# Substitutions in an antibody Fv against a FeoA-like protein

The target is the ferrous iron transporter FeoA-like domain-containing protein from Sutterellaceae.

Target sequence: MSETFTLDKAAIGNELEVVGVHAEGAPEDWEIWLEEIGFTAGEPCVVLQKAALGGDPIAVRIGVSTFALRLVEARCIEVRRRD

Starting Fv, numbered sequentially along each chain: VH: EVQLQESGPSLVKPSQTLSLTCSVTGDSVSSGVWSWIRKFPGNKLEYMGYIKKNGRTSYHPSLKSRISITRDTSKNQYYLQLNSVTTEDTATYYCARGTLEYWGQGTSVTVSS VL: DIVLTQSPATLSVTPGDSVSLSCRASQSVSFALHWYQQKSHESPRLLIKYASQSASGIPSRFSGSGSGTDFTLSINSVETEDFGMYFCQQIYQSPWTFGGGTKLEIK

The predicted pose of the binder on its target:
């Protein structure tokens, strides 16, 4: 079993798999729309880019789409590395 | 195909409780997010609240003291209960799924003596 | 509450014109913004989800853009069937809110 961590901590280019979305300390609404845009268990994702200052926001590919997520939003997404 | 249909009374007296049912086909009310929205005379839309797959609810703060959203997974239905209505609750009420490709056709509710 | 301000309130055009409708949020909603069309006696119809993604079955003349606080719905070459009300909605955080609408009407 790969160790899990949150998407805000992922390195650019690491191939990841979504474990789940958990809105601890954030609006529960973020769980809803993060899941709706594709962050559901088993879905592959990858961080493509991080903003130059502070690394916030990050560009994330999920499925065929790319989204700019703030780090506080990405922290809600639990992932693991794909082997 | 997901379909939603509202049902309930079209006329409710002030101070009574408004109770509406949303009947769902093509998807399960135990998965996803299920919403109630209303449209006032004058085309103002108000999002009233939702129930999530885990049964937790979120309500508009102005309604929180008198609204309840519940579900019955065996009937594949979810419900709106709005207590202590006034004429200001006169609106068309819609049920809708989640982030909202699917809406019911709406049911007109008048609150009047 | 996050307030969504739509402008203009009414937009009068001739079929074939291209138009832009504005939605401005009182604080950032990231990309969590939807656009709806509602014609008389009909339920709202989702046009654009998450600022820029076309909903299923929506004609390509509808497109959305923006993020954060400023959002635009564009209709390229308006058709007679497009007249009606247009609403934006944010789903970034509760309470989810709608804009006041823009009426698209024939000139």
């Amino acid at each position: 079993m790969s160790e899990t961590f949150t998407l805000d901590k992922a390195a650019i280019g690491n191939e990841l798999e979504v474990v789940g979305v958990h809105a601890e300390g954030a609006p529960e609404d973020w769980e809803i729309w993060l899941e709706e845009i594709g962050f559901t268990a088993g879905e592959p994702c990858v961080v493509l880019q991080k903003a130059a200052l502070g690394g916030d926001p990050i560009a994330v590919r999920i499925g065929v789409s790319t989204f700019a997520l703030r780090l506080v939003e990405a922290r809600c997404i639990e992932v693991r590395r794909r082997d | 195909e997901v379909q939603l249909q509202e049902s309930g009374p079209s006329l409710v007296k002030p101070s009574q409780t408004l109770s509406l049912t949303c009947s769902v086909t093509g998807d399960s009310v135990s998965s996803g997010v299920w919403s109630w929205i209303r449209k006032f005379p004058g085309n103002k839309l108000e999002y009233m609240g939702y129930i999530k797959k885990n049964g937790r609810t979120s309500y508009h703060p102005s309604l929180k003291s008198r609204i309840s959203i519940t579900r019955d997974t065996s009937k594949n239905q979810y419900y709106l209960q709005l207590n202590s209505v006034t004429t200001e609750d006169t609106a068309t009420y819609y049920c809708a799924r989640g982030t909202l490709e699917y809406w019911g056709q709406g049911t007109s509710v008048t609150v009047s003596s | 509450d996050i307030v969504l301000t739509q402008s203009p309130a009414t937009l009068s055009v001739t079929p074939g014109d291209s138009v832009s409708l504005s939605c401005r949020a009182s604080q950032s909603v990231s990309f969590a913004l939807h656009w709806y069309q509602q014609k008389s006696h009909e339920s709202p119809r989702l046009l654009i989800k998450y600022a820029s993604q076309s909903a299923s079955g929506i004609p390509s003349r509808f497109s959305g853009s923006g993020s954060g606080t400023d959002f635009t719905l564009s209709i390229n070459s308006v058709e007679t069937e497009d007249f009606g009300m247009y609403f934006c909605q944010q789903i970034y955080q509760s309470p989810w809110t709608f804009g006041g609408g823009t009426k698209l009407e024939i000139k």

Every structure and effect on binding below is a computed prediction, plausible perhaps, but never measured.

## Step 1: heavy-chain V33L

Q: Does the heavy-chain V33L variant bind more tightly than the starting design, our first reference?

A: No, it is predicted to bind about as tightly. Leucine rests against target Ile32 just as valine does. Meanwhile, heavy-chain Tyr50 loses its hydrogen bond to target Asp29, and heavy-chain Lys52 comes off target Ile32. The extra carbon brings no net gain, so valine stays.

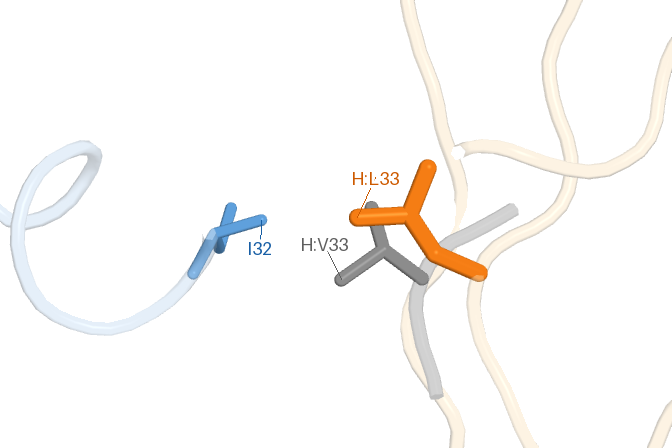
Heavy-chain V33L beside target Ile32, with the old side chain gray, the new one orange and the target's residues blue. Here and below, any dashes link polar atoms that lie close in one sampled model; the discussion ignores those that don't recur across predictions.

## Step 2: heavy-chain Y50Q + R56E + light-chain Y50H

Q: How does this triple variant bind compared with the reference?

A: It is predicted to bind far more weakly, with no reliable placement on the target. In the reference, heavy-chain Tyr50 contacts target Asp29 and Ile32, heavy-chain Arg56 pairs with target Glu28, and light-chain Tyr50 lies against target Trp33, Glu36 and Ile37. A glutamate facing this acidic helix may be repelled, but no single substitution can be blamed.

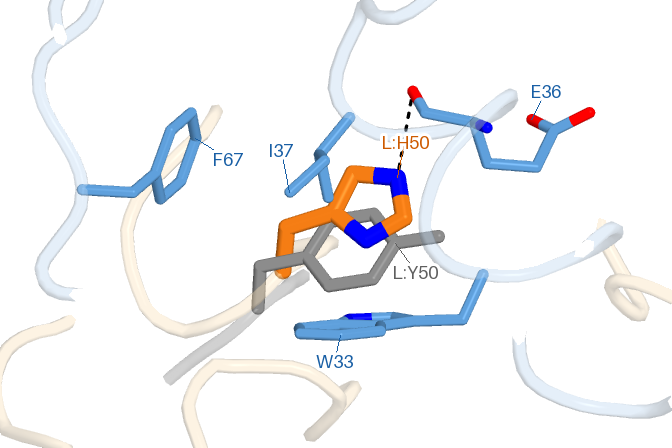
Light-chain Y50H with target Trp33, Glu36, Ile37 and Phe67.

## Step 3: heavy-chain K52R + T99Y + light-chain Y92W

Q: True or false: with these substitutions, the Fv no longer binds as well as the reference?

A: True, predicted binding is much worse, and the new contacts cannot be trusted. Originally, heavy-chain Lys52 forms salt bridges with target Glu28 and Glu31, heavy-chain Thr99 meets target Glu36, and light-chain Tyr92 engages target Trp30, Trp33 and Glu73. All three replacements are larger, so crowding is a possible cause.

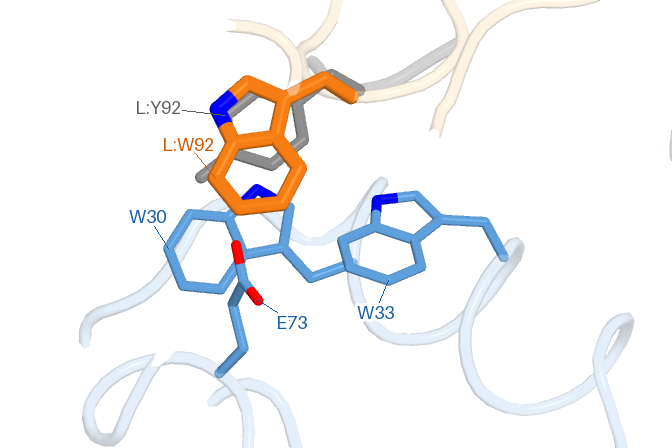
Light-chain Y92W, laid onto the reference pose, with target Trp30, Trp33 and Glu73.

## Step 4: heavy-chain Y50D

Q: Could heavy-chain Y50D boost affinity for the target?

A: No, it is expected to reduce binding sharply, and no dependable complex emerges. The tyrosine in CDR-H2 covers target Ile32 and hydrogen-bonds to target Asp29. Aspartate presumably gives up that nonpolar cover while bringing a negative charge close to another.

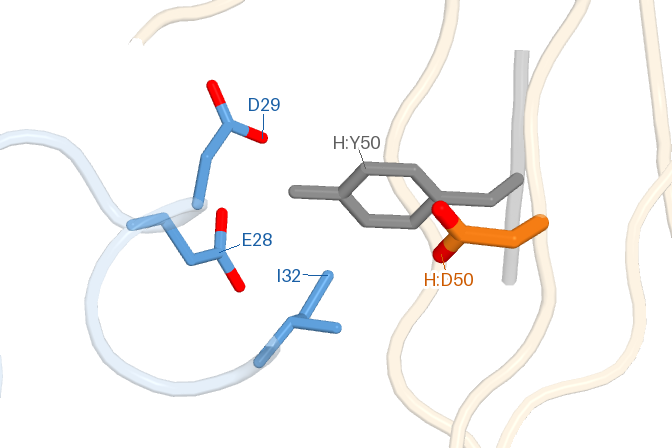
Heavy-chain Y50D with target Glu28, Asp29 and Ile32.

## Step 5: heavy-chain E101L

Q: Is heavy-chain E101L likely to make the Fv stickier toward the target?

A: Yes, it is predicted to be stickier, and it becomes the reference. The CDR-H3 glutamate has no lasting contact, whereas leucine settles against target Glu36. That target residue also gains a backbone hydrogen bond with heavy-chain Thr99 and a hydrogen bond with light-chain Tyr50, although heavy-chain Tyr50 lets go of target Asp29. Removing a negative charge probably makes the acidic helix easier to approach.

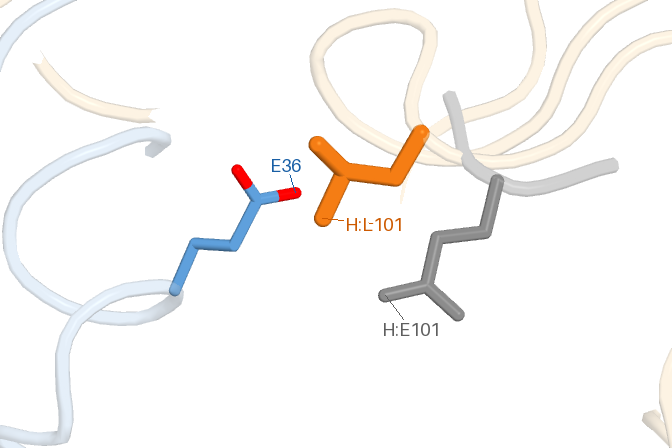
Heavy-chain E101L beside target Glu36.

## Step 6: light-chain F31Y

Q: Does the light-chain F31Y variant bind more tightly than the reference?

A: No, modelled binding is far weaker. The CDR-L1 phenylalanine nestles among target Trp33, Ile37, Phe67 and Leu69. Tyrosine keeps only Phe67 from that group and picks up target Ala68. The patch seems to have little tolerance for a hydroxyl, which is costly to bury without a partner.

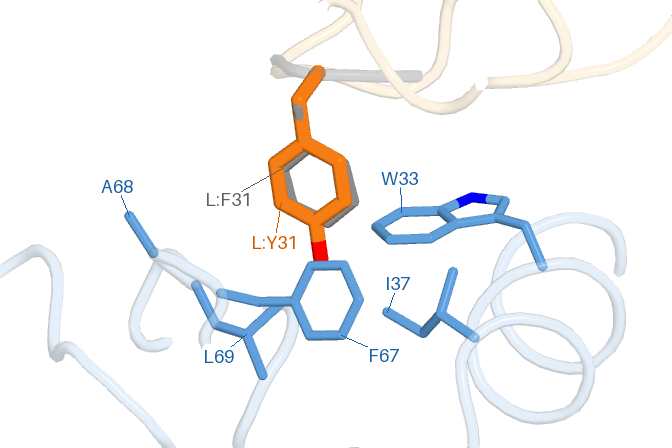
Light-chain F31Y with target Trp33, Ile37, Phe67, Ala68 and Leu69.

## Step 7: heavy-chain K52T + R56Y + light-chain F31Q

Q: How does binding with this combination compare with the reference?

A: It is computed to be much weaker. Heavy-chain Thr52 and Tyr56 make no stable contacts, giving up salt bridges to target Glu31 and Glu28. Light-chain Gln31 trades the hydrophobic patch for a hydrogen bond to the backbone of target Ala68. Heavy-chain Tyr50 regains target Asp29, but the lost charge pairing and packing likely outweigh that.

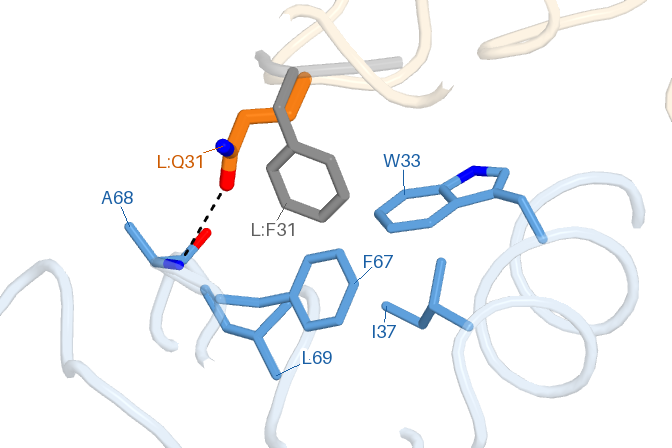
Light-chain F31Q with target Trp33, Ile37, Phe67, Ala68 and Leu69.

## Step 8: light-chain I91P

Q: True or false: with light-chain I91P, the Fv no longer binds as well as the reference?

A: False; it is predicted to bind better, and the proline is carried forward. Isoleucine leans on target Trp33, while proline only grazes it and target Asp29. The gains appear elsewhere: heavy-chain Thr99 reaches target Trp33, and heavy-chain Tyr50 recovers its hydrogen bond to target Asp29. A compact, rigid residue in CDR-L3 may let the helix seat better against the heavy chain.

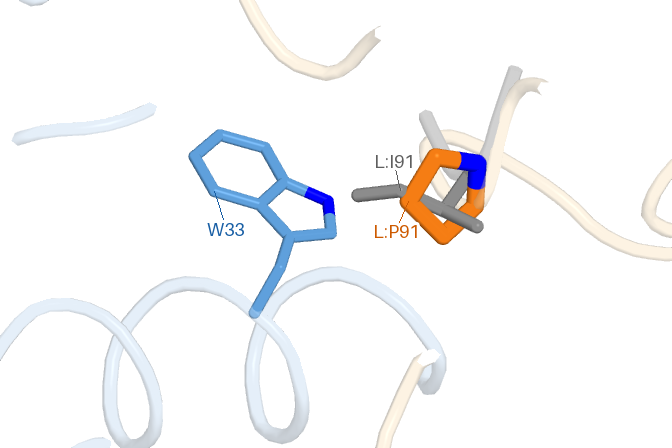
Light-chain I91P beside target Trp33.

## Step 9: heavy-chain G98R

Q: Could heavy-chain G98R strengthen the hold on the target?

A: No, predicted binding drops steeply. Glycine hardly reaches target Glu36, whereas arginine forms a salt bridge with it and lies against target Ile32. However, heavy-chain Thr99 loses its packing with target Trp33 and its backbone hydrogen bond with target Glu36, and heavy-chain Leu101 leaves that glutamate too. The new salt bridge apparently cannot repay the contacts it displaces.

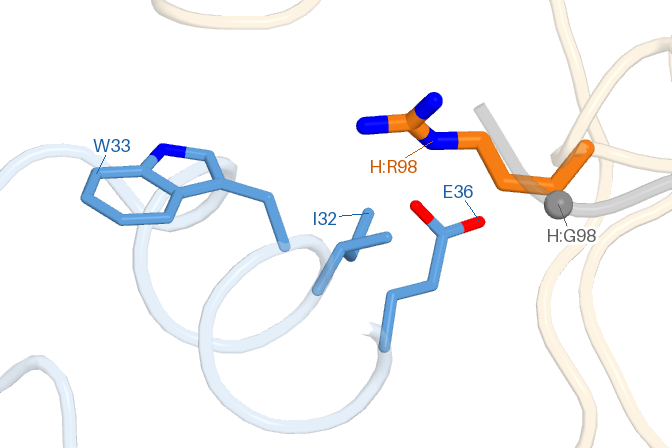
Heavy-chain G98R with target Ile32, Trp33 and Glu36.

## Step 10: light-chain F31Y

Q: With light-chain Pro91 now in place, is light-chain F31Y likely to make the Fv stickier?

A: No, it is expected to be less sticky. Tyrosine again abandons target Trp33, Ile37 and Leu69, this time hydrogen-bonding to the backbone of target Ala68. Light-chain Ser30 and Ala32 pick up target Trp33, while heavy-chain Lys53 loses its salt bridge to target Glu35. The added contacts seem a poor exchange for phenylalanine's fit.

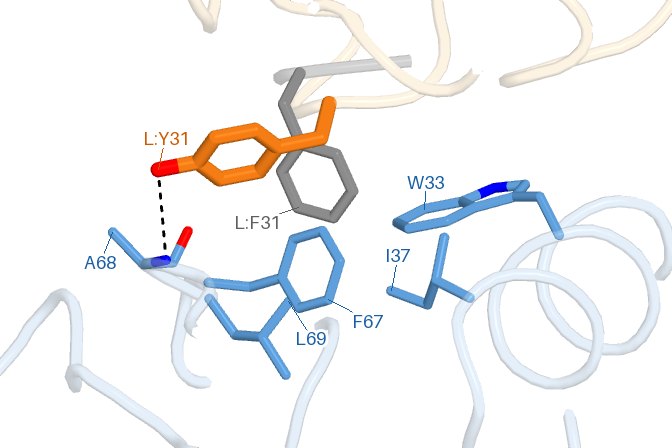
Light-chain F31Y with target Trp33, Ile37, Phe67, Ala68 and Leu69.

## Step 11: heavy-chain R56H

Q: Does the heavy-chain R56H variant bind more tightly than the reference?

A: No, it is modelled as binding about equally well, so arginine stays. Its salt bridge to target Glu28 gives way to a faint contact from histidine. That bridge appears dispensable, as charge pairs exposed to water often are.

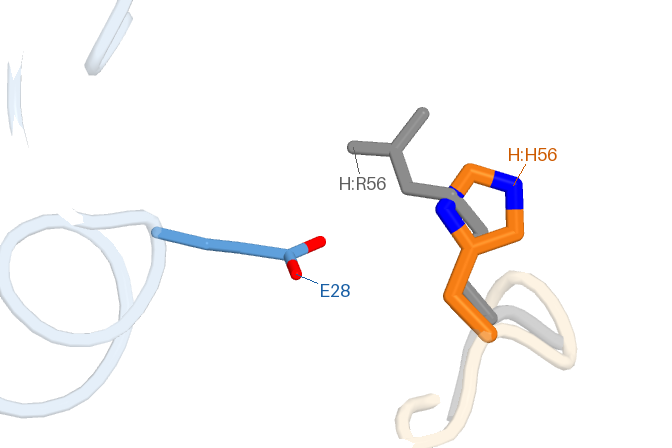
Heavy-chain R56H beside target Glu28.

## Step 12: heavy-chain V33W + Y50F + light-chain Y50R

Q: How does this variant bind relative to the reference?

A: Far more weakly, by prediction, and without a credible bound arrangement. Tryptophan adds bulk where heavy-chain Val33 meets target Ile32, and phenylalanine lacks the hydroxyl that heavy-chain Tyr50 offers target Asp29. Arginine removes the light-chain ring lying against target Trp33, Glu36 and Ile37. Any of these could contribute.

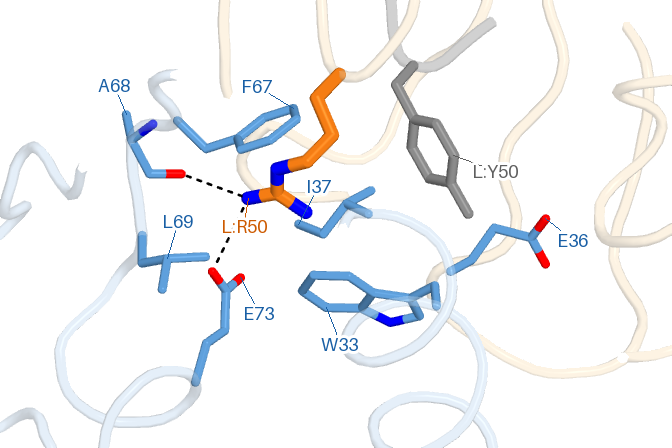
Light-chain Y50R with target residues including Trp33, Glu36, Ile37 and Phe67.

## Step 13: light-chain S94R

Q: True or false: with light-chain S94R, the Fv no longer binds as well as the reference?

A: True, computed binding is much poorer. Serine holds target Asp29 through two kinds of hydrogen bond, backbone and side-chain. Arginine instead pairs with target Glu28 and Glu31, and the complex takes a different pose. Even beside an acidic surface, a small, well-placed hydroxyl seems to be worth more here than a positive charge.

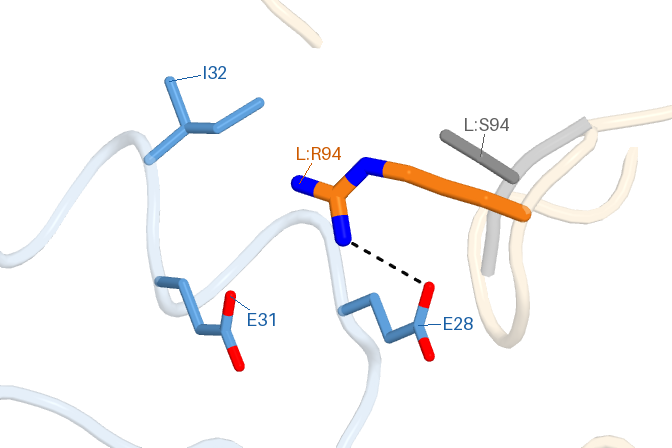
Light-chain S94R with target Glu28, Glu31 and Ile32, the old binder laid onto the new pose.

## Step 14: heavy-chain V33A + L101Y + light-chain Q93S

Q: Could these substitutions together boost affinity?

A: No, they are predicted to reduce it greatly. The Fv docks differently, with heavy-chain Ala33 keeping target Ile32 and adding a backbone hydrogen bond with target Glu36. Heavy-chain Tyr101 loses leucine's contact with that glutamate, and light-chain Ser93 leaves target Pro27 to skim target Glu28. With the whole pose altered, the individual effects cannot be separated.

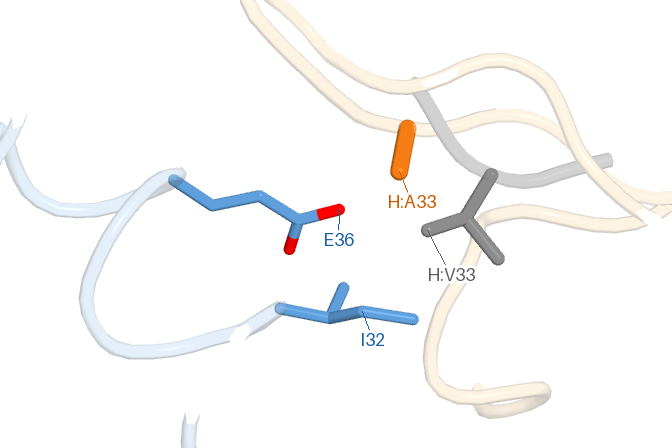
Heavy-chain V33A with target Ile32 and Glu36.

## Step 15: heavy-chain S58N + light-chain S30N + A32P

Q: Is this trio likely to make the Fv stickier?

A: Yes, it is predicted to be stickier, and all three join the reference. The old residues make little or no contact. Now heavy-chain Asn58 hydrogen-bonds to target Glu28, light-chain Asn30 bonds to target Glu73 and the backbone of target Ala68, and light-chain Pro32 presses on target Trp33. Only the packing of heavy-chain Lys52 against target Ile32 is lost. Recruiting idle positions probably explains the gain, though the credit belongs to the set.

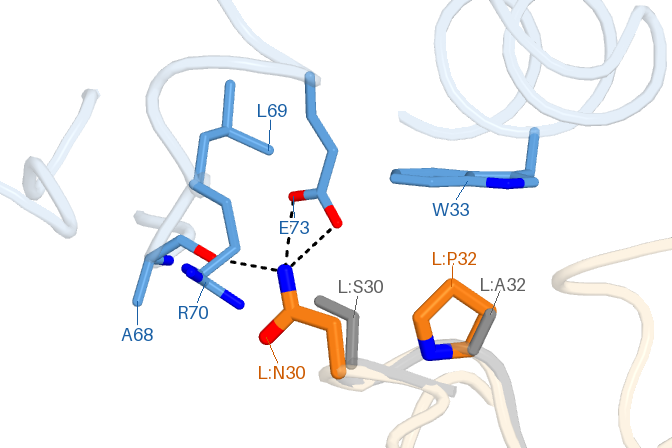
Light-chain S30N + A32P with target Trp33, Ala68, Leu69, Arg70 and Glu73.

## Step 16: heavy-chain K52R + light-chain P32F + Y92G

Q: Does this variant bind more tightly than the reference?

A: No, modelled binding is far looser. Heavy-chain Arg52 keeps the salt bridges to target Glu28 and Glu31, and light-chain Phe32 still meets target Trp33. But light-chain Gly92 gives up tyrosine's grip on target Trp30, Trp33 and Glu73, and other Fv contacts with target Asp29, Trp33 and Ala68 disappear. The missing ring is a natural suspect, although it is not tested alone.

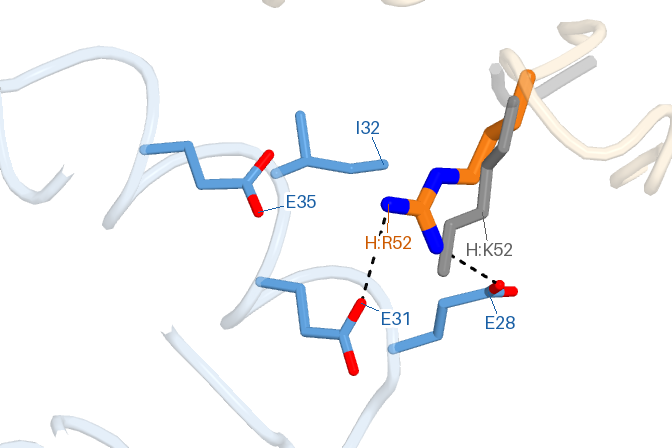
Heavy-chain K52R with target Glu28, Glu31, Ile32 and Glu35.

## Step 17: heavy-chain T57D + N58Y + light-chain F31L

Q: How does this combination bind compared with the reference?

A: It is expected to bind more weakly. Heavy-chain Asp57 loses threonine's slight contact with target Glu28, and heavy-chain Tyr58 loses asparagine's hydrogen bond to it. Heavy-chain Tyr50 also releases target Asp29. Light-chain Leu31 reaches only target Phe67 in the hydrophobic patch, suggesting that being nonpolar is not enough to fill it.

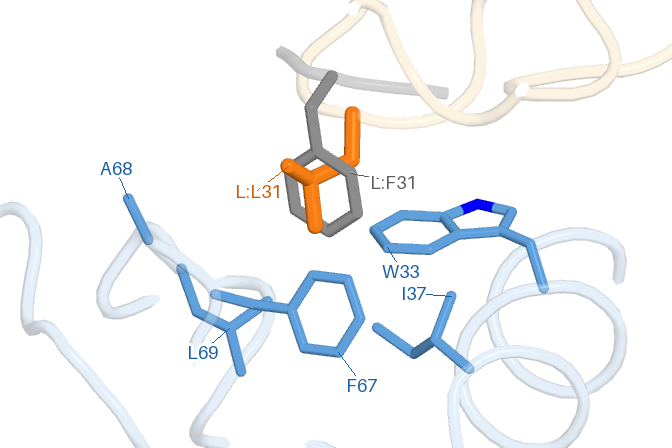
Light-chain F31L with target Trp33, Ile37, Phe67, Ala68 and Leu69.

## Step 18: light-chain Q53I

Q: True or false: with light-chain Q53I, the Fv no longer binds as well as the reference?

A: False; predicted binding is about level, and the reference stands. The CDR-L2 glutamine only brushes target Ser65 and Phe67, while isoleucine packs against the latter. Across the interface, heavy-chain Lys52 loses its salt bridge to target Glu28, so the changes may cancel.

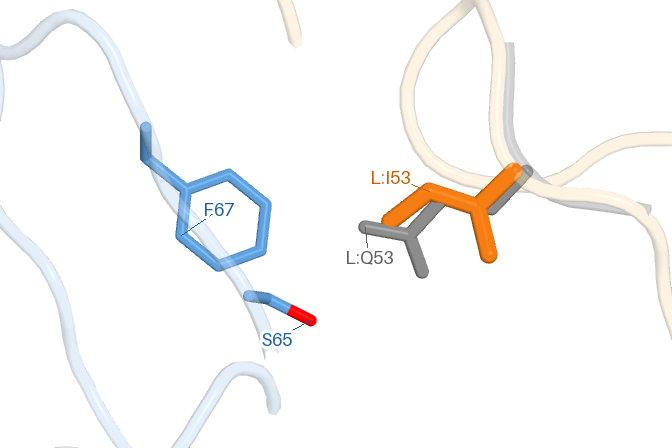
Light-chain Q53I with target Ser65 and Phe67.

## The design with heavy-chain S58N + E101L + light-chain S30N + A32P + I91P

The best design is the one from step 15, which also carries the substitutions from steps 5 and 8. It is predicted to bind far better than the starting Fv, through a confidently modelled interface.

Final sequence: VH: EVQLQESGPSLVKPSQTLSLTCSVTGDSVSSGVWSWIRKFPGNKLEYMGYIKKNGRTNYHPSLKSRISITRDTSKNQYYLQLNSVTTEDTATYYCARGTLLYWGQGTSVTVSS VL: DIVLTQSPATLSVTPGDSVSLSCRASQSVNFPLHWYQQKSHESPRLLIKYASQSASGIPSRFSGSGSGTDFTLSINSVETEDFGMYFCQQPYQSPWTFGGGTKLEIK

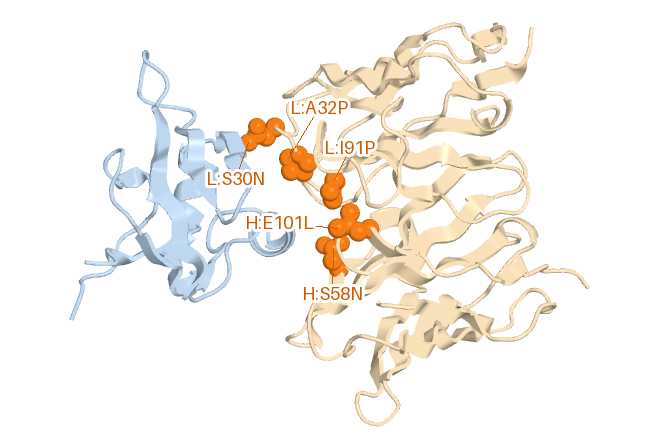
The whole final complex, with the target pale blue, the binder pale orange and side chains that differ from the start as orange spheres.

## What this target wants from a binder

The predictions favor light-chain rings against the target's hydrophobic surface. The clearest case is light-chain Phe31, which spans target Trp33, Ile37, Phe67 and Leu69 as tyrosine, glutamine and leucine do not. Light-chain Tyr50, Tyr92 and Pro32 also surround target Trp33, though the evidence for them comes from combined substitutions. Light-chain Pro91 seems to help indirectly.

Along the acidic helix, the favored design uses positive charges and hydrogen-bond donors. Heavy-chain Lys52 and Lys53 pair with target Glu28, Glu31 and Glu35, while heavy-chain Arg56 can give way to histidine. Heavy-chain Tyr50 and light-chain Ser94 and Trp96 hold target Asp29, and asparagines at heavy-chain 58 and light-chain 30 extend the polar contacts. Modest nonpolar side chains fit too: valine or leucine at heavy-chain 33 against target Ile32, and leucine at heavy-chain 101, which joins heavy-chain Thr99 against target Glu36.

The predictions disfavor acidic residues at heavy-chain 50 and 101, a hydroxyl on light-chain Phe31, and arginine at heavy-chain 98 or light-chain 94, where new salt bridges come at the cost of existing hydrogen bonds.